The site on this DUF3892 domain-containing protein from Pseudorhodoferax poses a problem of mixed chemistry. Its strands and loops set greasy side chains beside charged ones and exposed backbone, so a binder must cover the nonpolar surface without stranding polar groups that water would otherwise satisfy. Every structure and binding effect here is computed, and nothing has been measured.

The target sequence: MAEYRVTALRYVNQELIAVLMGQAAGSGGDWTQEPQEARVPEVVARIEAGDTVRALLRDGSQVDVGPALKVVTDEQGHKTLALDNAPSDCLELSDLERF

The starting nanobody: EVQLVESGGGLVEAGGSLRLSCVASGLTFNYFSMAWFRQVPGQEREFVSHIGFTNTNIYYADSVKGRFTISRDNAKNAMYLQMNELKPDDTAVYYCAAIYVAASGYPIPENYDFWGQGTQVTVSS

The two are predicted to dock like this:
Amino acid sequence: MAEYRVTALRYVNQELIAVLMGQAAGSGGDWTQEPQEARVPEVVARIEAGDTVRALLRDGSQVDVGPALKVVTDEQGHKTLALDNAPSDCLELSDLERF
Amino acid sequence: EVQLVESGGGLVEAGGSLRLSCVASGLTFNYFSMAWFRQVPGQEREFVSHIGFTNTNIYYADSVKGRFTISRDNAKNAMYLQMNELKPDDTAVYYCAAIYVAASGYPIPENYDFWGQGTQVTVSS
């Protein structure tokens, strides 16, 4: 079971099109694959194949592993991504680092 | 508080070698790309080398290719620059720098979030 981490997002016209995603070596923050650009369908495929994709949350010099991403359907019926966090959480995927 | 502390600078004769170290504290090191820059008084900081989150995505300025080797040890929160075949033109203050988002292409100083205080390298002829 592989774990991936997203370091930043790219939006075009308020639509998520890509992420920077790397493969984690473990809980310690080491990488087996450095972050590189991945398009949303690729990320969706990883999640649907049973891999875990987590957002990184950066506050200046500190980076924490945040909630997992989940696949959702947008208004046009296309698969996209959202954070898999509690409904009372104020954190949205669009709040994360951009590249 | 972020601290990037350079060491290993000094005076060396042309053709000699030095190894610079940069030890980081106060940041989640594994999630930052690192770079070396250098500066001669009265000039802007010049890119030397960049390394991604691991020992990958390594870039060198043309003037140092084949002579300098960048590396990092994430277990020690450290980055290194092995400098061989040193020339008087390599004389400068060397700075380490860190940036969160993995840099693509040739990095410029304005993109780096955290900086060390520098270590002097002097190469005599």

Numbering runs sequentially along each chain rather than by an antibody scheme. Mutations are always in the nanobody, and each variant is built on and compared with the parent, the best design so far.

We begin in CDR2, with G to N at position 52 and T to K at position 54. G52 only grazes the target's E34, while T54 lies against target W31 and hydrogen bonds to E34 through both backbone and side chain. According to the structural model, the pair greatly decreases binding. No reliable pose emerges, so there are no new contacts to read. A lysine near a glutamate sounds attractive, but it may be unable to copy threonine's short-range bond, and the asparagine could be just as responsible.

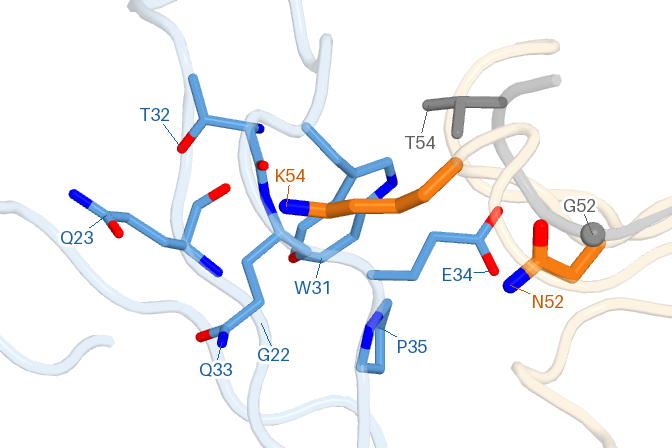
T to K at 54 and G to N at 52, laid on the parent's pose near target W31, E34 and P35, with old side chains gray, new ones orange and the target blue. Only one of the repeated predictions is pictured each time, with dashes for its possible hydrogen bonds; the text counts only contacts that most of the models share.

Next come Y to L at position 31 and V to Q at position 101. In CDR1, Y31 hydrogen bonds to the target's R5 and packs against its W31, L56 and V63; in CDR3, V101 just brushes target L20, E97 and F99. This variant is predicted to bind far less tightly than the parent, and it has no dependable placement. Leucine lacks both ring and hydroxyl, while glutamine brings a polar group near greasy residues. Either could hurt.

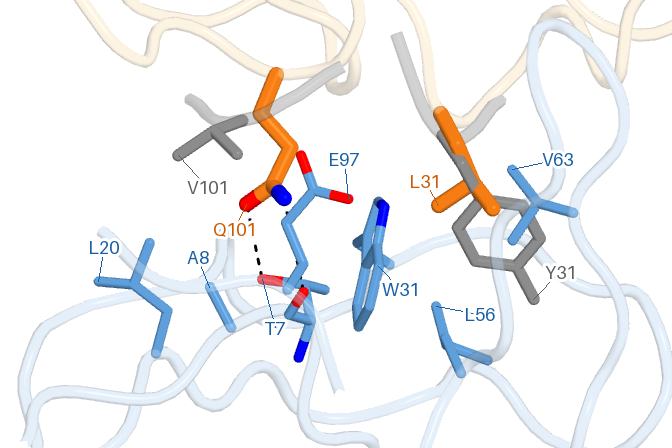
Y to L at 31 and V to Q at 101, with target L20, W31, L56, V63 and E97.

N to R at position 30 alters a residue that rests on the target's G29 and uses its backbone to bond to target W31. Computed for this mutation: much weaker binding. The model cannot settle on a complex. I suspect the long, charged arginine is hard to accommodate so close to the target's glycine-rich loop, with target R5 also nearby.

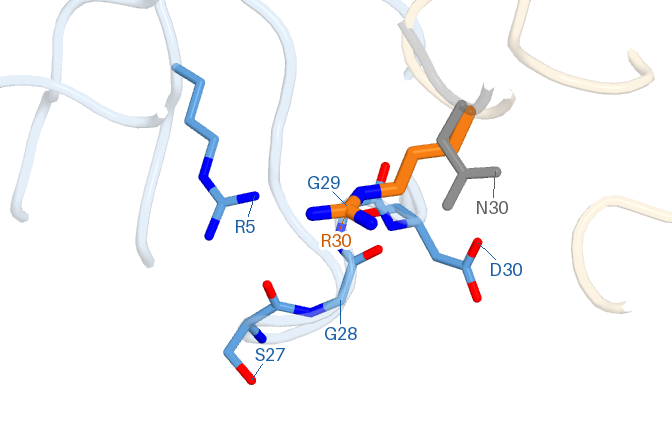
N to R at 30, laid on the parent's pose beside target R5, G28, G29 and D30.

Another variant pairs F to G at position 53 with Y to F at position 100. F53 covers the target's W31, E34 and P35 and makes a backbone bond to E34. Y100 packs against target T7, R58, V63 and E97 and hydrogen bonds to the T7 backbone. The model says the interface is about as strong as before, and the parent stays. G53 keeps only the backbone bond, and F100 keeps the packing without the hydrogen bond. The contacts do not explain why these losses cost so little.

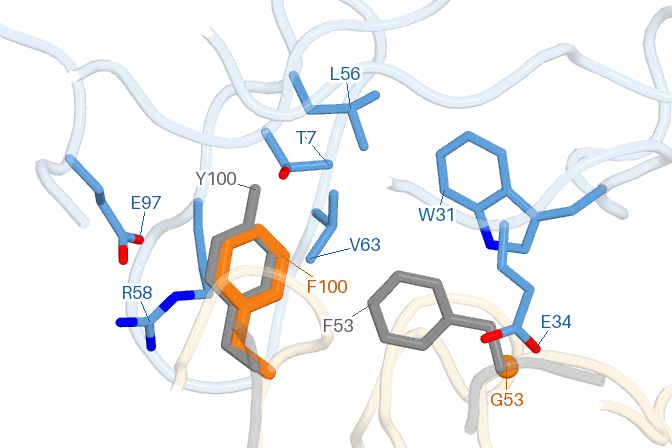
Y to F at 100 and F to G at 53, with target T7, W31, E34, R58 and V63.

Now take G to N at position 26 with Y to K at position 31. The backbone of G26 bonds to the target's S61 and Q62, and Y31 sits on the nonpolar patch beside target R5. Set against the parent, the variant's predicted binding is far inferior, and no trustworthy pose is found. Lysine would put a positive charge near an arginine and on a greasy surface, though losing glycine's backbone freedom may also contribute.

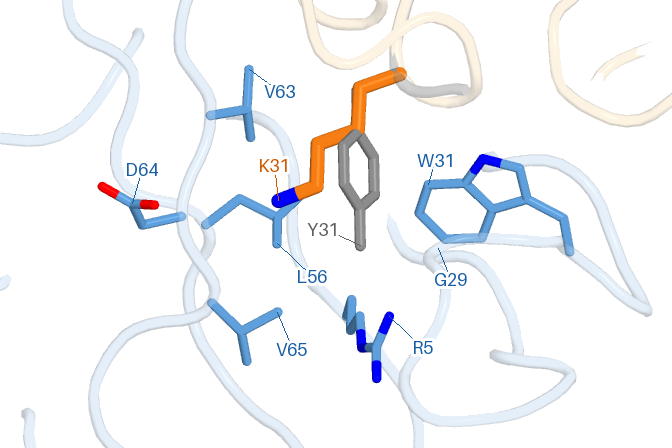
Y to K at 31, laid on the parent's pose among target R5, W31, L56 and V63.

T to Y at position 54 and Y to H at position 100 change the threonine that holds target E34 and the tyrosine that reaches the target's T7 backbone. Predicted affinity stands far below the parent's. The placement is too uncertain to show contacts. Tyrosine may be too bulky at 54, or histidine too short and polar at 100; the pair cannot tell us which.

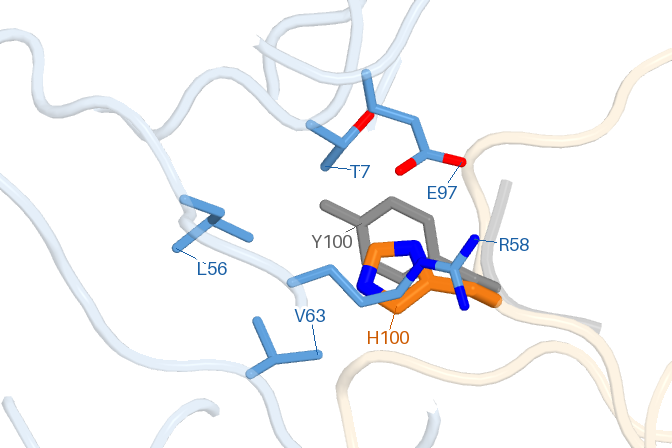
Y to H at 100, laid on the parent's pose near target T7, R58, V63 and E97.

T to S at position 28 comes with F to Y at position 114. T28 pairs backbone to backbone with the target's S61, packs against target V63 and bonds to its backbone, while F114 in CDR3 rests on target G60 and S61. According to the model, these mutations increase binding, and the variant becomes the parent. S28 retains threonine's interactions and adds packing against target Q62. Y114 gives up G60 but gains a hydrogen bond to the S61 backbone. Both hydroxyls plausibly suit this stretch of exposed main chain, though neither mutation can take the credit alone.

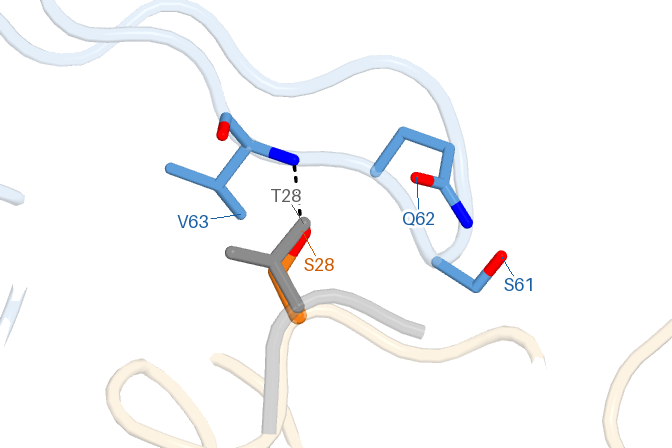
T to S at 28, alongside target S61, Q62 and V63.

On that parent we try S to N at position 28 and Y to I at position 31. S28 lies along target residues 61 to 63, and Y31 now touches target G29 as well as R5, W31, L56 and V63. The modelled complex is much weaker than the parent's, with no convincing pose. Isoleucine is greasy but offers neither a flat face nor a partner for R5, and asparagine may fit poorly where serine's hydroxyl sat.

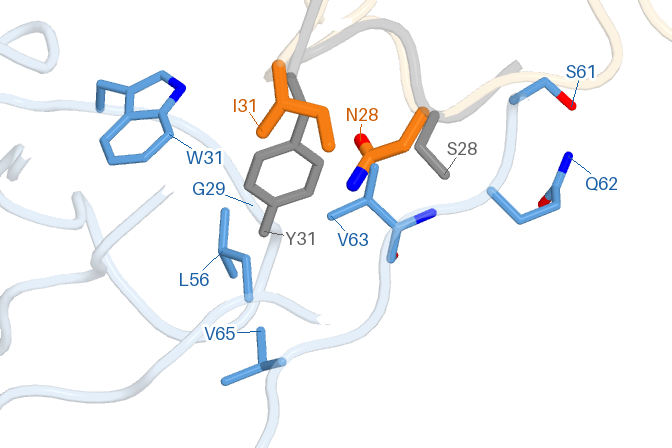
Y to I at 31 and S to N at 28, laid on the parent's pose with target W31, L56, S61 and V63.

The next pair is F to M at position 53 and A to S at position 103. F53 spans the target's W31, E34 and P35, whereas A103 in CDR3 has no consistent contact. The computed result is tighter binding, so both mutations are carried forward. M53 touches the same residues and keeps the backbone bond to E34, and S103 also makes no lasting contact. Flexible methionine may settle better between tryptophan and proline, but the contacts do not account for the gain, and the serine could act indirectly.

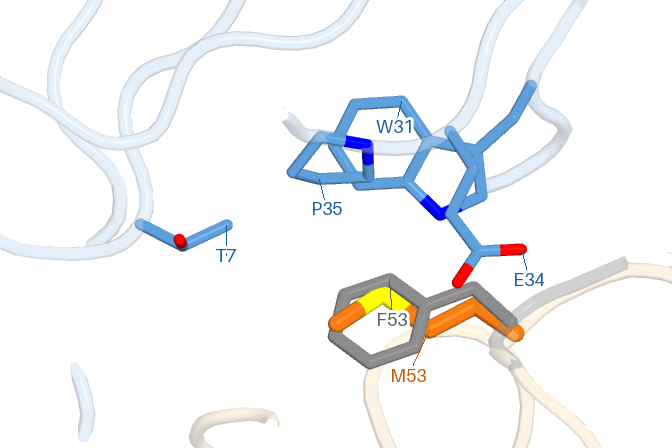
F to M at 53, with target T7, W31, E34 and P35.

G to A at position 52, on its own, adds a methyl group where glycine scarcely meets target E34. The model says this weakens the interface. A52 still only grazes E34, and the nanobody's T54 even gains packing there, so the contacts offer no explanation. Perhaps CDR2 needs the space or backbone geometry that glycine allows.

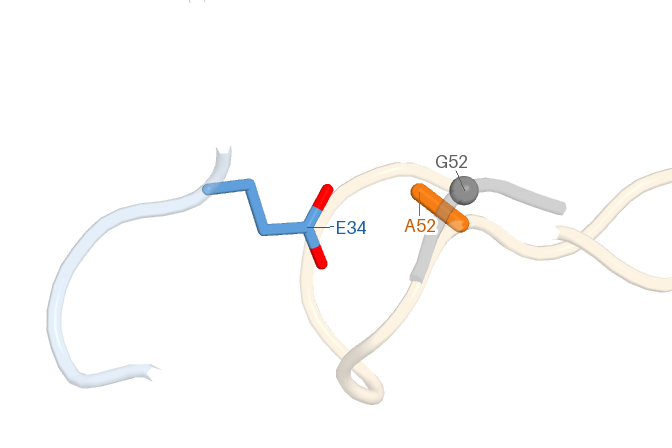
G to A at 52, near target E34.

S to Y at position 28 replaces the serine that packs against the target's Q62 and V63 and bonds to the backbone of S61 and V63. Against the parent, predicted binding is inferior. Y28 preserves the S61 pairing and V63 packing, but loses Q62 and the bond to the V63 backbone. Serine and threonine hold a hydroxyl close to the main chain, and tyrosine's is probably too far out to serve.

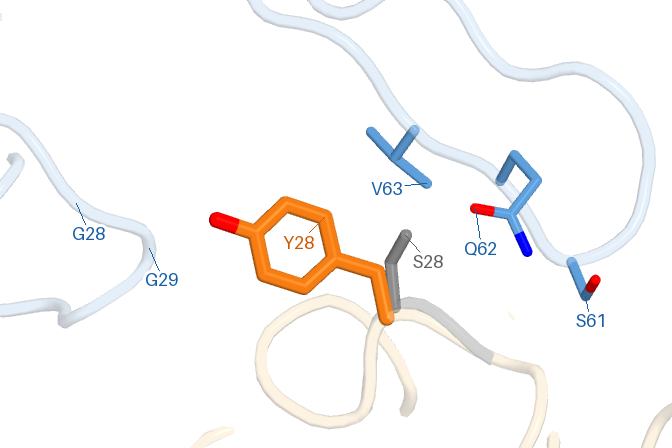
S to Y at 28, with target G29, S61, Q62 and V63.

G to A at position 52 returns, now with Y to F at position 100. The glycine barely reaches target E34, and the tyrosine both packs against and bonds to target T7. Expected affinity falls below the parent's. A52 gains nothing, and F100 loses T7 altogether while staying on target R58, V63 and E97. Since the alanine was unfavorable alone, this does not establish what the tyrosine hydroxyl is worth.

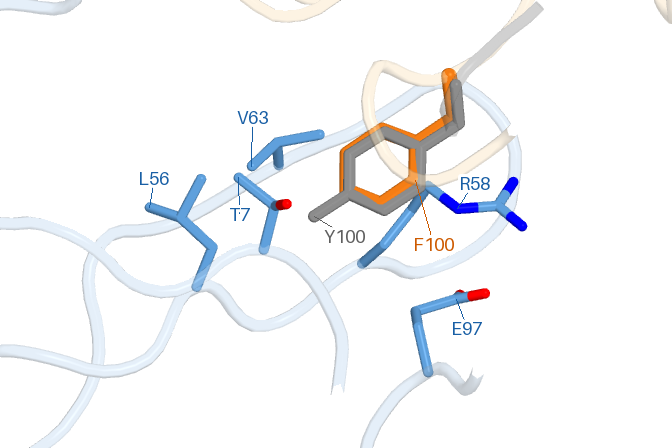
Y to F at 100, with target T7, L56, R58, V63 and E97.

S to Y at position 33 changes a CDR1 residue with no steady hold on the target. According to the model, it increases binding, and this variant becomes the parent. Y33 makes only glancing contact with the target's E34 and P35. The ring may fill space at the edge of the interface or brace the neighboring loops, but such light contact is an incomplete explanation.

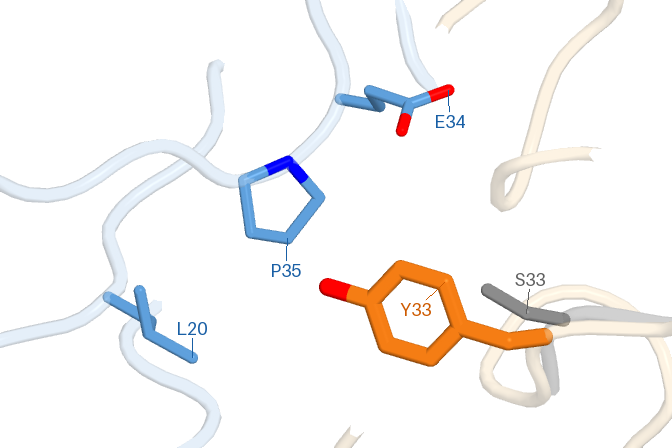
S to Y at 33, near target L20, E34 and P35.

Y to F at position 100, now alone, removes the hydroxyl from the ring that bonds to the target's T7 backbone. The complex is predicted to be less tight than the parent's. F100 still packs against target T7, R58, V63 and E97, so the missing hydrogen bond is the likely cost. The earlier neutral result with G53 suggests that this cost can be offset or depends on the surrounding sequence.

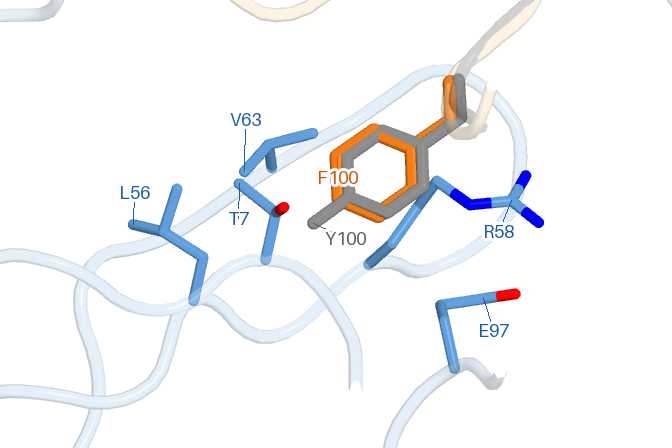
Y to F at 100, among target T7, R58, V63 and E97.

G to Y at position 52 puts a large ring in place of the glycine skirting target E34. The calculation gives weaker binding. Y52 itself hardly touches E34, but other nanobody residues rearrange: T54 loses target W31, T56 loses its bond to E34, and V101 leaves target F99. New contacts from N57 to E34 and from V101 to target T7 apparently do not compensate. As with alanine, a side chain here seems to disturb the loop without adding a useful contact of its own.

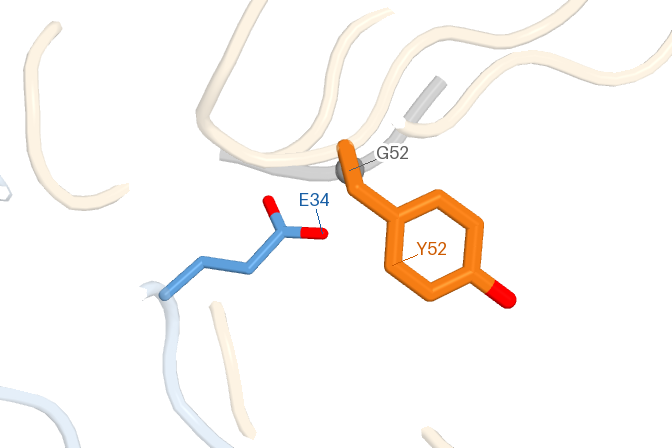
G to Y at 52, near target E34.

Y to G at position 31 removes the side chain that bonds to the target's R5 and covers its G29, W31, L56 and V63. The model says the interface weakens. G31 merely brushes V63, and CDR2 suffers too: M53 loses target P35, and T54 and T56 lose side-chain bonds to target E34. N57 gains packing on E34, and V101 on target T7 and P35. The tyrosine therefore seems to help seat the whole binder. The heavier predicted losses with leucine, lysine and isoleucine all involved a second mutation, so they do not show that glycine is the better substitute.

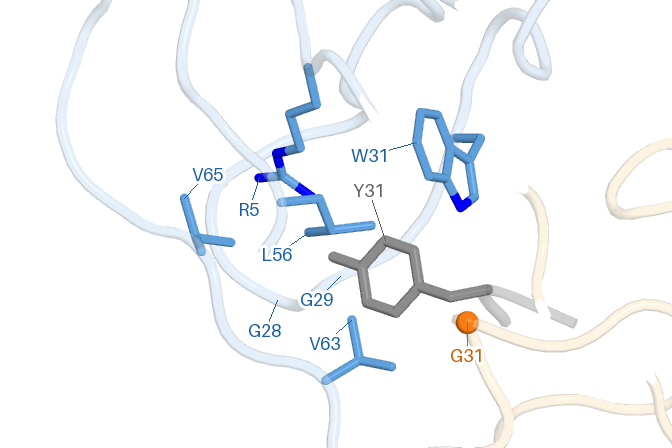
Y to G at 31, with target R5, G29, W31, L56 and V63.

P to A at position 109 changes a CDR3 residue with no persistent target contact. Predicted binding is essentially indistinguishable from the parent's, and the proline stays. A109 makes no steady contact either. Elsewhere, the nanobody's T54 and N57 gain packing on target E34 while Y31 loses target G29, shifts that seem to matter little.

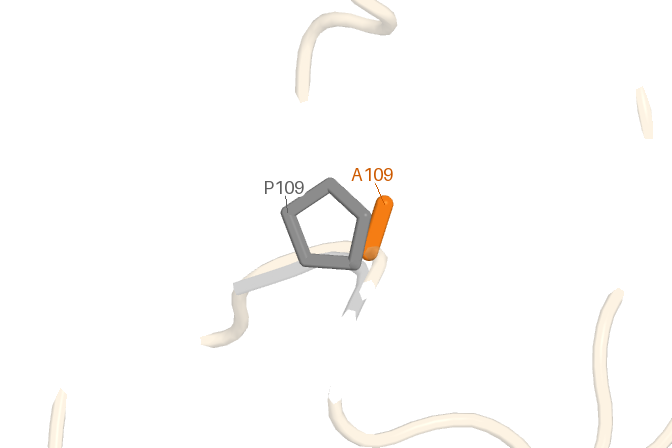
P to A at 109, with no target residue close enough to draw.

The best design overall is thus the variant that introduced Y33, which also carries S28, M53, S103 and Y114. It is predicted to bind far better than the starting nanobody, and its interface is modelled with confidence.

Its sequence: EVQLVESGGGLVEAGGSLRLSCVASGLSFNYFYMAWFRQVPGQEREFVSHIGMTNTNIYYADSVKGRFTISRDNAKNAMYLQMNELKPDDTAVYYCAAIYVASSGYPIPENYDYWGQGTQVTVSS

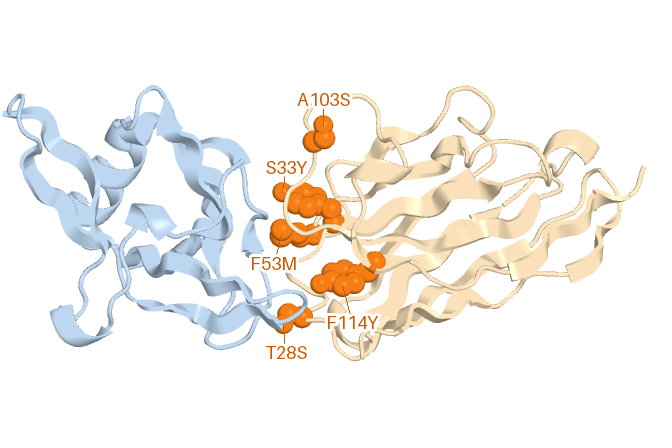
The final complex, with the target pale blue, the nanobody pale orange and side chains that differ from the start as orange spheres.

The predictions favor a binder anchored by tyrosines that pack and hydrogen bond at once: Y31 over the target's W31, L56 and V63 with a bond to R5, and Y100 against target R58, V63 and E97 with a bond to the T7 backbone. Along target residues 61 to 63, they favor backbone bonding from G26 and a small hydroxyl residue at 28, with Y114 supported only in combination with S28. Target E34 is held by the nanobody's short polar T54, T56 and N57, with glycine preferred at 52. Position 53 is more forgiving, its methionine having been favored together with S103, and tyrosine at 33 is predicted to help at the margin.

The changes to avoid, on these predictions, are arginine at 30, a bulky ring at 28, a side chain at 52, removal of the ring at 31 and loss of the hydroxyl at 100. Long or bulky residues at 54 are also suspect, although they were only tried alongside other mutations.